# Replacement by replacement: a nanobody against a DUF192 domain-containing protein

The target was a DUF192 domain-containing protein from Candidatus Levybacteria, possibly one domain of a longer chain. The binder was a nanobody, a single antibody domain that contacts its target mainly through three loops, CDR1 to CDR3. Both chains were numbered sequentially from their first residue, not by an antibody scheme.

Target sequence: MYNEIMIKNISKNTIISMDFNLLKDFWNKSKGLINSNIPKTIVFYTRFGIHTFGMKYPIDVIVADKKFKVIAISESLKPNRIFLWKKKGNLVIELEKDVILKTQTEINDFLELNL

Starting binder sequence: QVQLQESGGGLVQAGGSLRLSCAASGNNVNFYIMGWYRQAPGKERELVASILSDGSARYADSVKGRFTISRDNAKNTVYLQMNSLKPEDTAVYYCAASDPRFVGAGLRGRGAYEYWGQGTQVTVSS

The predicted pose of the binder on its target:
């Protein structure tokens, strides 16, 4: 399943993640933020925003629309926070901190997810 | 295999400047994403600057306008020019290299950072 679960930033020609968990329901999305045994890259869909209550460490967050265009980012989002976005976009990628800076991911970049 | 060696650290007065160097050796190092990280006592290691193989550079907000990352692919060397230094810049600075094909969590369960230098101390005094 390697390469088939990769997240690329095609605008920057960088790879954001080689391995991610796609979380499909609302309750698992909340639990995924807390579980230390889950891979560091979590992908899910939501329209409501996200929270980091119960987290032990900061994370990076990328939000994309249905065309995989980045519409919002949060670098080093601390535990016990809520992150909301105004533009229409519902694909959320949660990453270990510093990945956004390292891959130079910016708003309006285009991603490629190999699902 | 990539090996990294930092140099150029030291003691400097606030407002001063310092230039760090990172000599890289190994196969295909010119294609790697290079970065400078720092770790102050009691704090988590943080990325302060990244540079892609094409020379595109990005910075953490805490250092924008003061630090400049650059690379010389002919010499396999990455630099961090640090200007207008502040006491809060005091840290051990690490050079890091990442294969752009394996950034982030990989299928092997490894983090995004494949190779690290041993670090160089920067101390900024008033």
């Amino acid at each position: 399943m390697y390469n088939e679960i990769m997240i690329k930033n095609i605008s920057k020609n960088t790879i954001i993640s080689m391995d991610f968990n796609l979380l499909k329901d609302f309750w698992n999305k909340s639990k995924g933020l807390i579980n230390s045994n889950i891979p560091k890259t979590i992908v899910f869909y939501t329209r409501f925003g996200i929270h980091t209550f119960g987290m032990k460490y900061p994370i990076d967050v990328i939000v994309a629309d249905k065309k995989f265009k980045v519409i919002a980012i949060s670098e080093s989002l601390k535990p016990n926070r809520i992150f909301l976005w105004k533009k229409k976009g519902n694909l959320v990628i949660e990453l270990e901190k510093d990945v956004i800076l390292k891959t130079q991911t910016e708003i309006n970049d285009f991603l490629e997810l190999n699902l | 295999q990539v090996q990294l060696q930092e140099s150029g650290g030291g003691l400097v007065q606030a407002g001063g400047s310092l230039r760090l160097s990172c000599a890289a050796s190994g196969n295909n190092v010119n294609f790697y994403i290079m970065g400078w990280y720092r770790q102050a006592p009691g704090k988590e290691r943080e990325l302060v600057a990244s540079i892609l193989s094409d020379g595109s550079a990005r910075y953490a907000d805490s250092v924008k306008g003061r630090f400049t990352i650059s690379r010389d692919n002919a010499k396999n060397t990455v630099y961090l020019q640090m200007n207008s230094l502040k006491p809060e810049d005091t840290a051990v600075y690490y050079c890091a290299a990442s294969d752009p094909r394996f950034v982030g969590a990989g299928l092997r369960g490894r983090g995004a950072y494949e190779y690290w230098g041993q670090g160089t101390q920067v101390t900024v005094s008033s």

Structures and outcomes alike were computed, not measured: each verdict on binding rested on how a structure prediction model judged the interface.

The site on the target combined strand residues (Lys8, Asn13, Thr14, Ile15), helix residues (Tyr2, Leu101, Lys102) and loop residues (Met6, Lys12, Met18, Asp19, Lys97, Asp98, Gln104, Glu106). It was rich in lysine, with a few acidic and greasy spots. In the starting model, binder residues Ile33, Leu47, Ala112 and Tyr113 packed against target Lys102, and binder Ser98 hydrogen-bonded to it. Binder Ser50 bonded to target Leu101 and Gln104, while binder Arg58 paired with target Glu106.

Below, "the parent sequence" means the best design so far, to which each new set of replacements was applied.

1. The binder bearing p.Gly111Tyr and p.Ala112Lys was predicted to stick to the target worse than the parent sequence, which was kept. Both positions lie in CDR3. Gly111 had only grazed target Glu96, whereas Ala112 had packed on target Lys102 and hydrogen-bonded to it through its backbone. No reliable placement emerged for the new side chains. Lys112 probably brought one positive charge up against another.

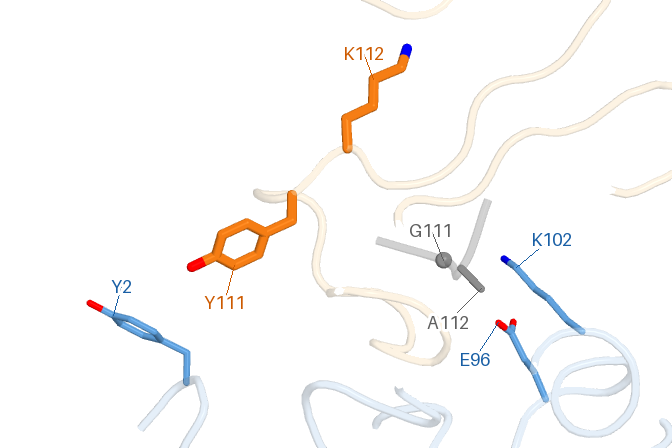
Close-up of p.Gly111Tyr and p.Ala112Lys near target Tyr2, Glu96 and Lys102, with old side chains in gray, new ones in orange and target residues in blue. In every panel, a dashed line is a polar contact in that particular model; the discussion ignores those that don't recur across predictions.

2. Once p.Ser98Glu and p.Tyr113Glu were introduced, the binder became, by prediction, a weaker binder, so the parent sequence stood. In CDR3, Ser98 had hydrogen-bonded to target Lys102 and Tyr113 had packed on it. Acidic side chains might have been expected to suit a lysine, yet the model could not place them with confidence. Opposite charge alone perhaps did not make up for the lost aromatic packing.

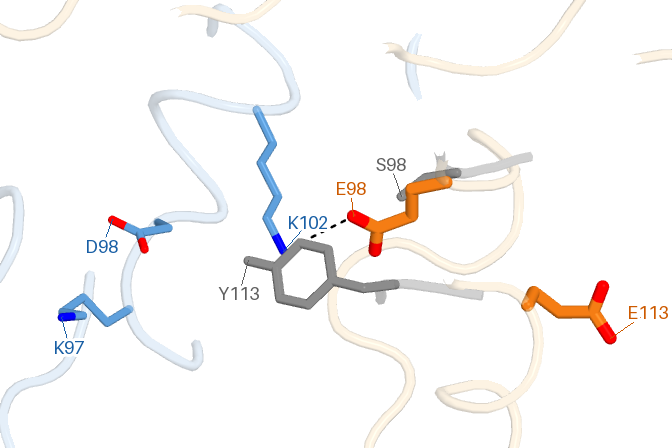
Close-up of p.Ser98Glu and p.Tyr113Glu with target Lys97, Asp98 and Lys102.

3. Predicted affinity annotation (p.Ile33Leu, p.Ala57Gly): decline from the parent sequence, which was retained. Ile33, in CDR1, had packed on target Lys102, and Ala57, in CDR2, had lightly touched target Gln104. Both replacements were mild, one greasy side chain for another of equal size and the loss of a single methyl group. The new contacts could not be read reliably, and the old ones do not explain the decline.

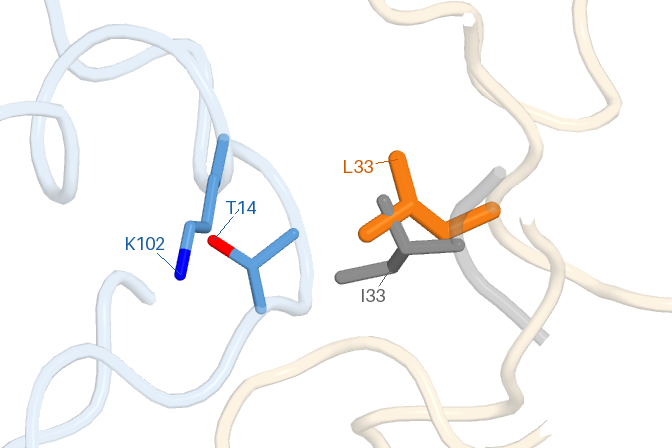
Close-up of p.Ile33Leu with target Thr14 and Lys102.

4. Swapping in p.Arg101Phe, p.Val103Met and p.Ala112Gln was expected to leave the binder a weaker binder of the target; none was carried forward. All three sit in CDR3. Arg101 had brushed target Ile15 and Val103 had brushed target Met18, so the firmest contact at stake was Ala112 against target Lys102. The modelled variant gave no dependable contacts. The bulkier Gln112 may have fitted poorly where a small alanine had sat.

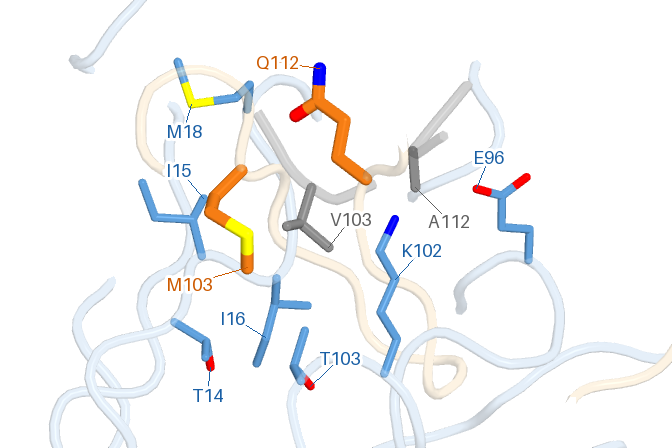
Close-up of p.Val103Met and p.Ala112Gln with target residues including Thr14, Ile15, Met18, Glu96 and Lys102.

5. Substitution set p.Ser98Lys, p.Tyr113Val; standing against the parent sequence: predicted to underperform it. The parent sequence therefore did not change. These CDR3 positions had given target Lys102 a hydrogen bond and an aromatic packing partner. Lys98 would have put like charge near that lysine, and Val113 offered a smaller surface with no ring. Either could have contributed, but the two were not separated, and the new arrangement remained uncertain.

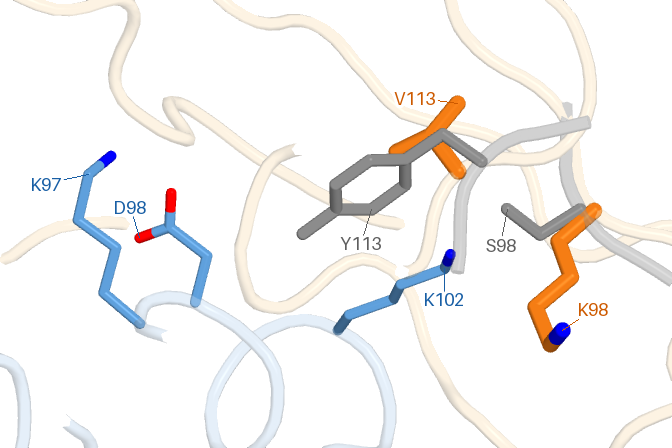
Close-up of p.Ser98Lys and p.Tyr113Val with target Lys97, Asp98 and Lys102.

6. The binder bearing p.Arg101Gly, p.Gly106Glu and p.Ala112Gly was modelled as sticking to the target less well than the parent sequence, and all three CDR3 replacements were dropped. Arg101 had made only a glancing contact with target Ile15, Gly106 had no steady partner, and Ala112 had packed on target Lys102. With no trustworthy view of the new interface, the contacts do not show which replacement mattered.

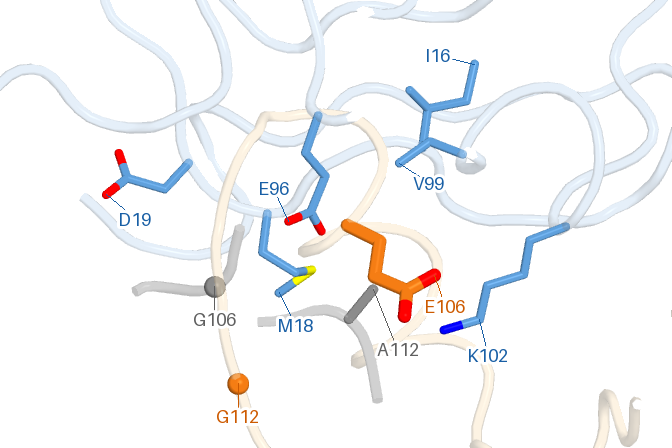
Close-up of p.Gly106Glu and p.Ala112Gly with target residues including Met18, Asp19, Glu96 and Lys102.

7. Once p.Ser50Thr, p.Arg58Ile and p.Val103Pro were introduced, the binder became a weaker binder in the prediction, and the parent sequence was kept. In CDR2, Ser50 had hydrogen-bonded to target Leu101 and Gln104, while Arg58 had packed on Gln104 and formed a salt bridge with Glu106. Val103, in CDR3, had barely met target Met18. Isoleucine carries no charge, so losing the pairing with Glu106 is a likely part of the cause.

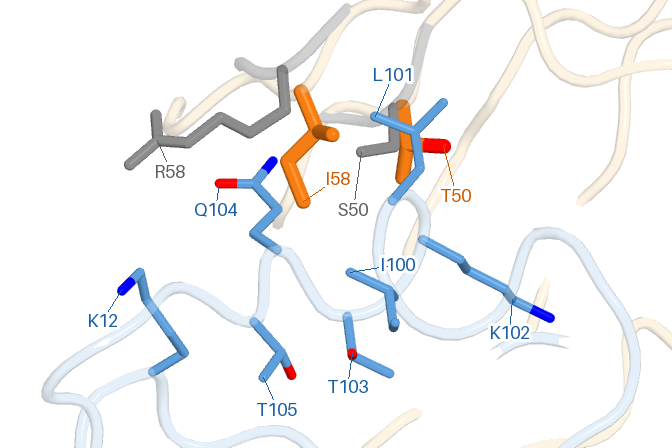
Close-up of p.Ser50Thr and p.Arg58Ile with target residues including Lys12, Leu101, Lys102 and Gln104.

8. Predicted affinity annotation (p.Arg58Ser, p.Leu107Thr, p.Tyr113Asn): decline from the parent sequence, which remained in place. Arg58 again lost its charge, this time to a short polar side chain that could not form a salt bridge with target Glu106. In CDR3, Leu107 had scarcely reached target Met18, but Tyr113 had packed on target Lys102, and asparagine has no ring to do so. The missing charge and missing ring are both plausible causes.

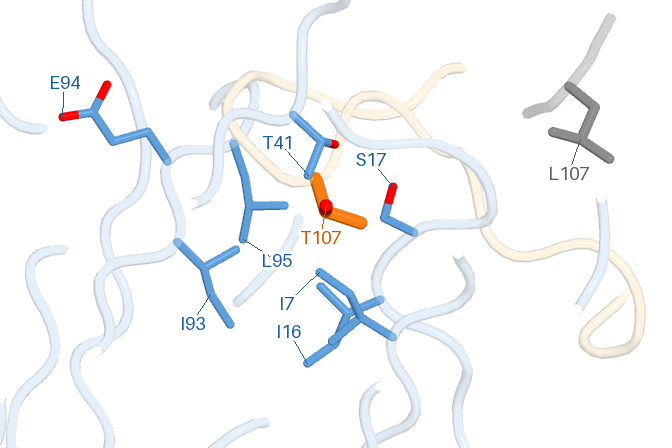
Close-up of p.Leu107Thr with target residues including Ile7, Ile16, Ser17 and Thr41.

9. Swapping in p.Pro100Asn and p.Ala112Tyr was predicted to leave the binder a weaker binder of the target, so neither went forward. Both lie in CDR3. Pro100 had just touched target Ile15, and Ala112 had packed on target Lys102 while bonding to it through its backbone. The new contacts were not resolved with confidence. Tyr112 may simply have been too large for alanine's place.

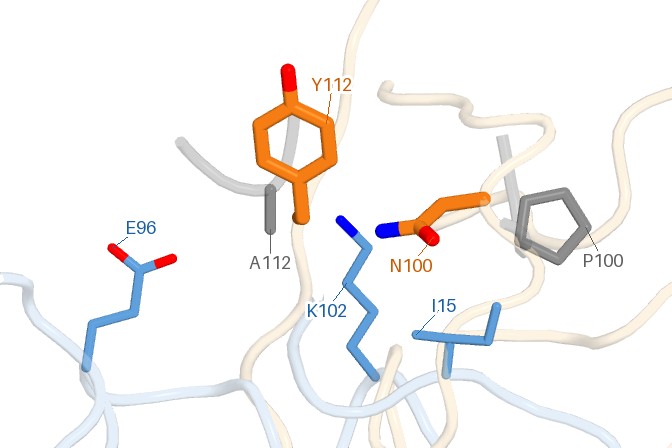
Close-up of p.Pro100Asn and p.Ala112Tyr with target Ile15, Glu96 and Lys102.

10. Substitution set p.Ser98Leu, p.Ala105Gly; standing against the parent sequence: expected to underperform it. The parent sequence carried on unaltered. Ser98 had hydrogen-bonded to target Lys102, while Ala105, also in CDR3, had no lasting contact with the target. Leucine's side chain cannot form hydrogen bonds, so the loss of that polar contact is a reasonable explanation, though the variant's own contacts stayed unclear.

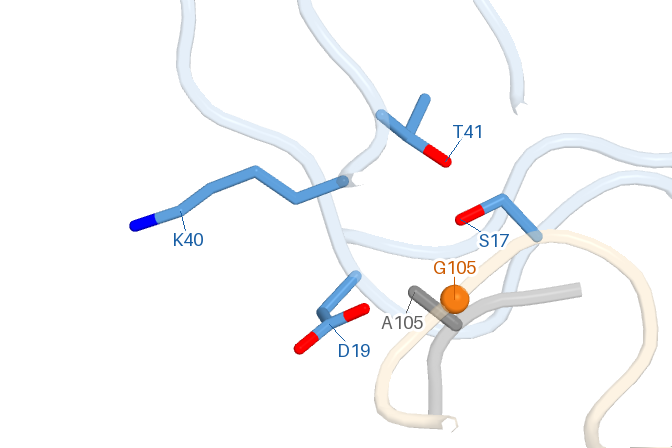
Close-up of p.Ala105Gly with target Ser17, Asp19, Lys40 and Thr41.

11. The binder bearing p.Tyr32Asn, p.Ile33Phe and p.Arg108Asn was predicted to stick to the target far better than the parent sequence, and all three replacements were carried forward. In CDR1, Tyr32 had lacked a steady contact, but the side chain of Asn32 hydrogen-bonded to the backbone of target Asn13. Phe33 kept the packing on target Lys102 that Ile33 had made. Position 108, in CDR3, had no steady contact before or after.

    The whole binder also shifted. Val103 now packed on target Met6, Arg110 formed a salt bridge with target Asp19, and Glu114 formed one with target Lys102. In exchange, Ser98 and Ala112 lost their hydrogen bonds to Lys102, and Tyr113 moved off it. The two new charge pairs probably helped, but the gain belongs to the set, not to any one replacement.

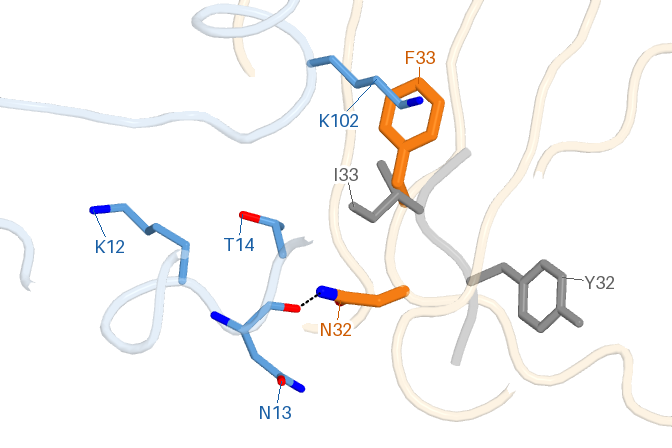
Close-up of p.Tyr32Asn and p.Ile33Phe with target Lys12, Asn13, Thr14 and Lys102.

12. Once p.Ser50Val and p.Glu114Gln were introduced, the binder became, by prediction, a far weaker binder, and the parent sequence was kept. The side chain of Ser50 had bonded to the backbone of target Leu101 and Lys102 and to target Gln104, and Glu114 had formed a salt bridge with Lys102. Valine cannot make such side-chain hydrogen bonds, and glutamine has no charge. Both losses probably counted, in unknown proportion.

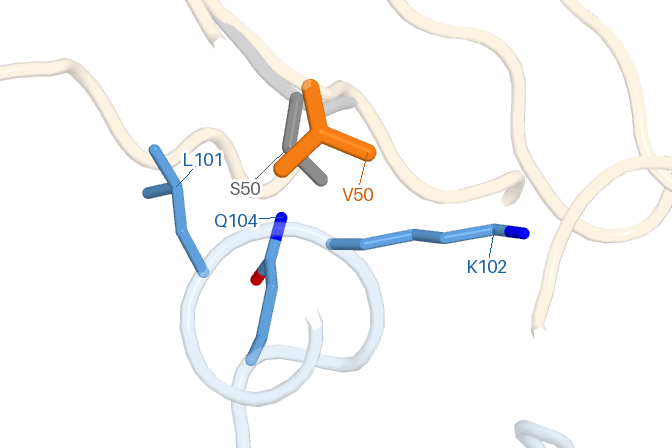
Close-up of p.Ser50Val with target Leu101, Lys102 and Gln104.

13. Predicted affinity annotation (p.Phe33Tyr, p.Leu52Tyr, p.Tyr113Phe): large decline from the parent sequence, which was left as it was. Phe33 had packed on target Lys102. Leu52, in CDR2, had packed on target Lys12, Thr14 and Gln104, and Tyr113 now packed on target Met18. Two of the replacements only added or removed a hydroxyl group. Tyr52 was the greatest change in size and may have crowded its neighbors, but the trio was not untangled.

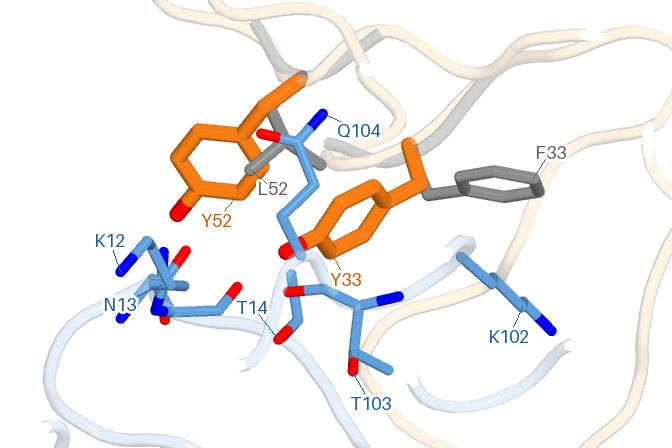
Close-up of p.Phe33Tyr and p.Leu52Tyr with target residues including Lys12, Asn13, Thr14, Lys102 and Gln104.

14. Swapping in p.Asn32Pro, p.Phe33Val and p.Ser53Thr was expected to leave the binder a far weaker binder of the target, and none was retained. Asn32 had hydrogen-bonded to the backbone of target Asn13, which proline's side chain cannot do. Phe33 had packed on target Lys102, where valine offers less surface and no ring. Ser53, in CDR2, had no steady contact. The two CDR1 losses are the likelier causes.

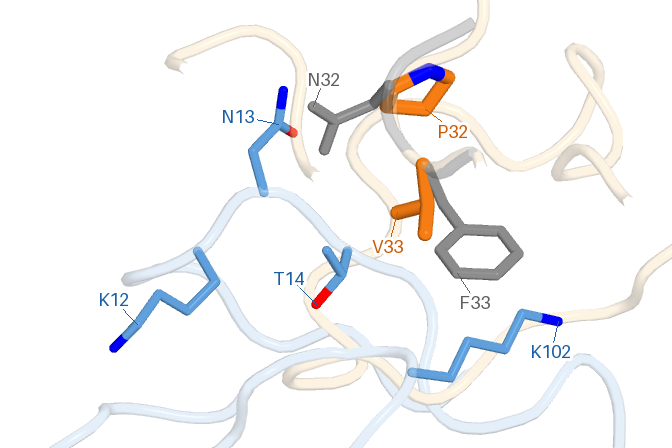
Close-up of p.Asn32Pro and p.Phe33Val with target Lys12, Asn13, Thr14 and Lys102.

15. Substitution set p.Gly104Gln, p.Ala112Gly; standing against the parent sequence: predicted to outperform it. Both CDR3 replacements joined the parent sequence. Neither gained a firm contact of its own: Gln104 still only grazed target Tyr2, as Gly104 had, and position 112 had no steady partner before or after. Nearby, however, Pro100 came to pack on target Thr14 and Val103 on target Tyr2, while Ser50 lost its bond to the backbone of Leu101. The benefit therefore looked indirect, perhaps through a resettled loop.

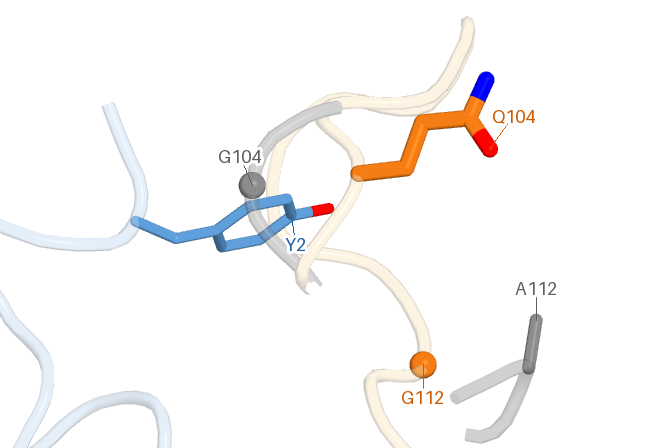
Close-up of p.Gly104Gln and p.Ala112Gly with target Tyr2.

16. The binder bearing p.Ala57Trp, p.Arg110Lys and p.Tyr113Phe was predicted to stick to the target far worse than the parent sequence, which was kept. Ala57 had barely met target Gln104, Arg110 had formed a salt bridge with target Asp19, and Tyr113 had packed on target Ile15 and Met18. Lysine keeps arginine's positive charge and phenylalanine keeps the ring, so the much larger Trp57 is one suspect, though an unproven one.

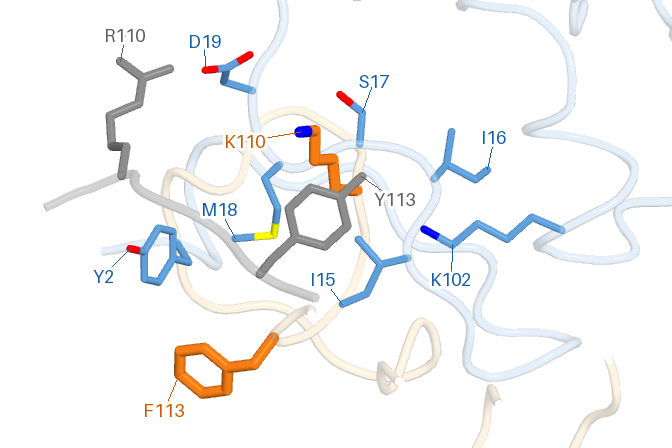
Close-up of p.Arg110Lys and p.Tyr113Phe with target residues including Tyr2, Ile15, Met18, Asp19 and Lys102.

17. Once p.Ser98Asn and p.Asp99Lys were introduced, the binder became a far weaker binder in the prediction, and neither was adopted. These CDR3 residues had made only light contacts, Ser98 with target Ile15 and Lys102, and Asp99 with Ile15. So large a fall is not explained by those contacts alone. One possibility is that Lys99, which reversed a negative charge, sat badly beside a lysine-rich surface.

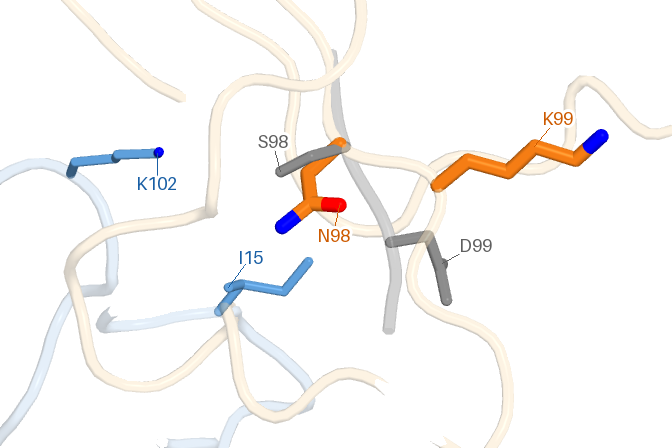
Close-up of p.Ser98Asn and p.Asp99Lys with target Ile15 and Lys102.

18. Predicted affinity annotation (p.Ser98Leu, p.Gln104Ala, p.Tyr113Lys): large decline from the parent sequence, which again stood. Ser98 and Gln104 had made only slight contacts, the latter with target Tyr2. Tyr113 had packed on target Ile15 and Met18, two greasy side chains. A charged lysine is a poor substitute for an aromatic ring there, which probably accounts for some of the fall.

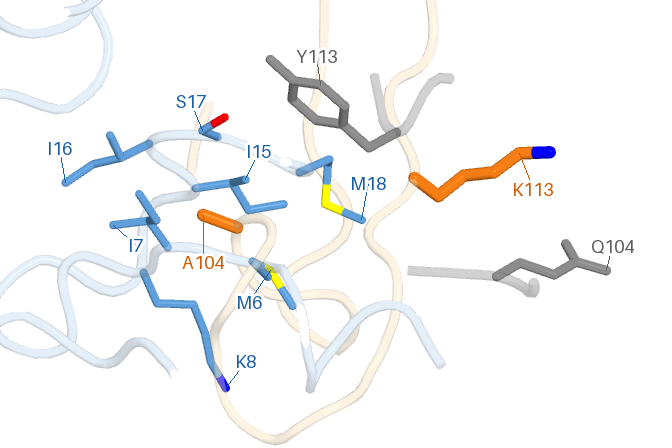
Close-up of p.Gln104Ala and p.Tyr113Lys with target residues including Met6, Lys8, Ile15 and Met18.

The best design overall was the one formed at design 15. It differed from the starting binder by p.Tyr32Asn, p.Ile33Phe, p.Gly104Gln, p.Arg108Asn and p.Ala112Gly, and was predicted to bind far better.

Final binder sequence: QVQLQESGGGLVQAGGSLRLSCAASGNNVNFNFMGWYRQAPGKERELVASILSDGSARYADSVKGRFTISRDNAKNTVYLQMNSLKPEDTAVYYCAASDPRFVQAGLNGRGGYEYWGQGTQVTVSS

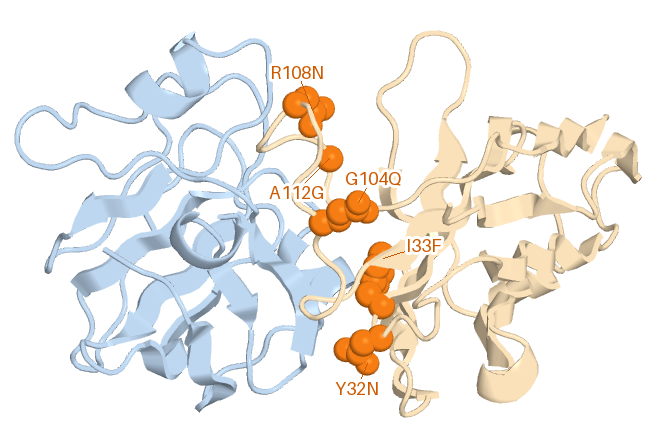
The whole final complex, with the target in pale blue, the binder in pale orange and the side chains that differ from the start as orange spheres.

What this target wants from a binder, as far as the predictions go, is a set of polar and charged pairings around a few well-packed side chains. In CDR1, they favored asparagine at 32, bonding to the target's backbone at Lys12 and Asn13, and phenylalanine at 33, packed on target Lys102. Leucine, tyrosine and valine at 33 all appeared in sets that fared worse.

In CDR2, they favored a small serine at 50, bonded to target Lys102 and Gln104, leucine at 52, and a positively charged arginine at 58 to pair with target Glu106. Uncharged replacements at 58 fell in both sets that carried them.

In CDR3, Pro100 and Val103 supplied packing, Arg110 paired with target Asp19, and Glu114 paired with target Lys102. Tyr113 packed on target Ile15 and Met18, and every set that altered it did worse, even those with phenylalanine. Serine at 98 was likewise never improved upon. Glycine at 112 helped only alongside Gln104 in the shifted pose; it had appeared in a losing set before.

The predictions advise against adding positive charge near the target's lysines, removing a charge that has a partner, or placing bulky side chains where small ones sit. Nearly all these lessons come from replacements made together, so the role of any single one remains an inference.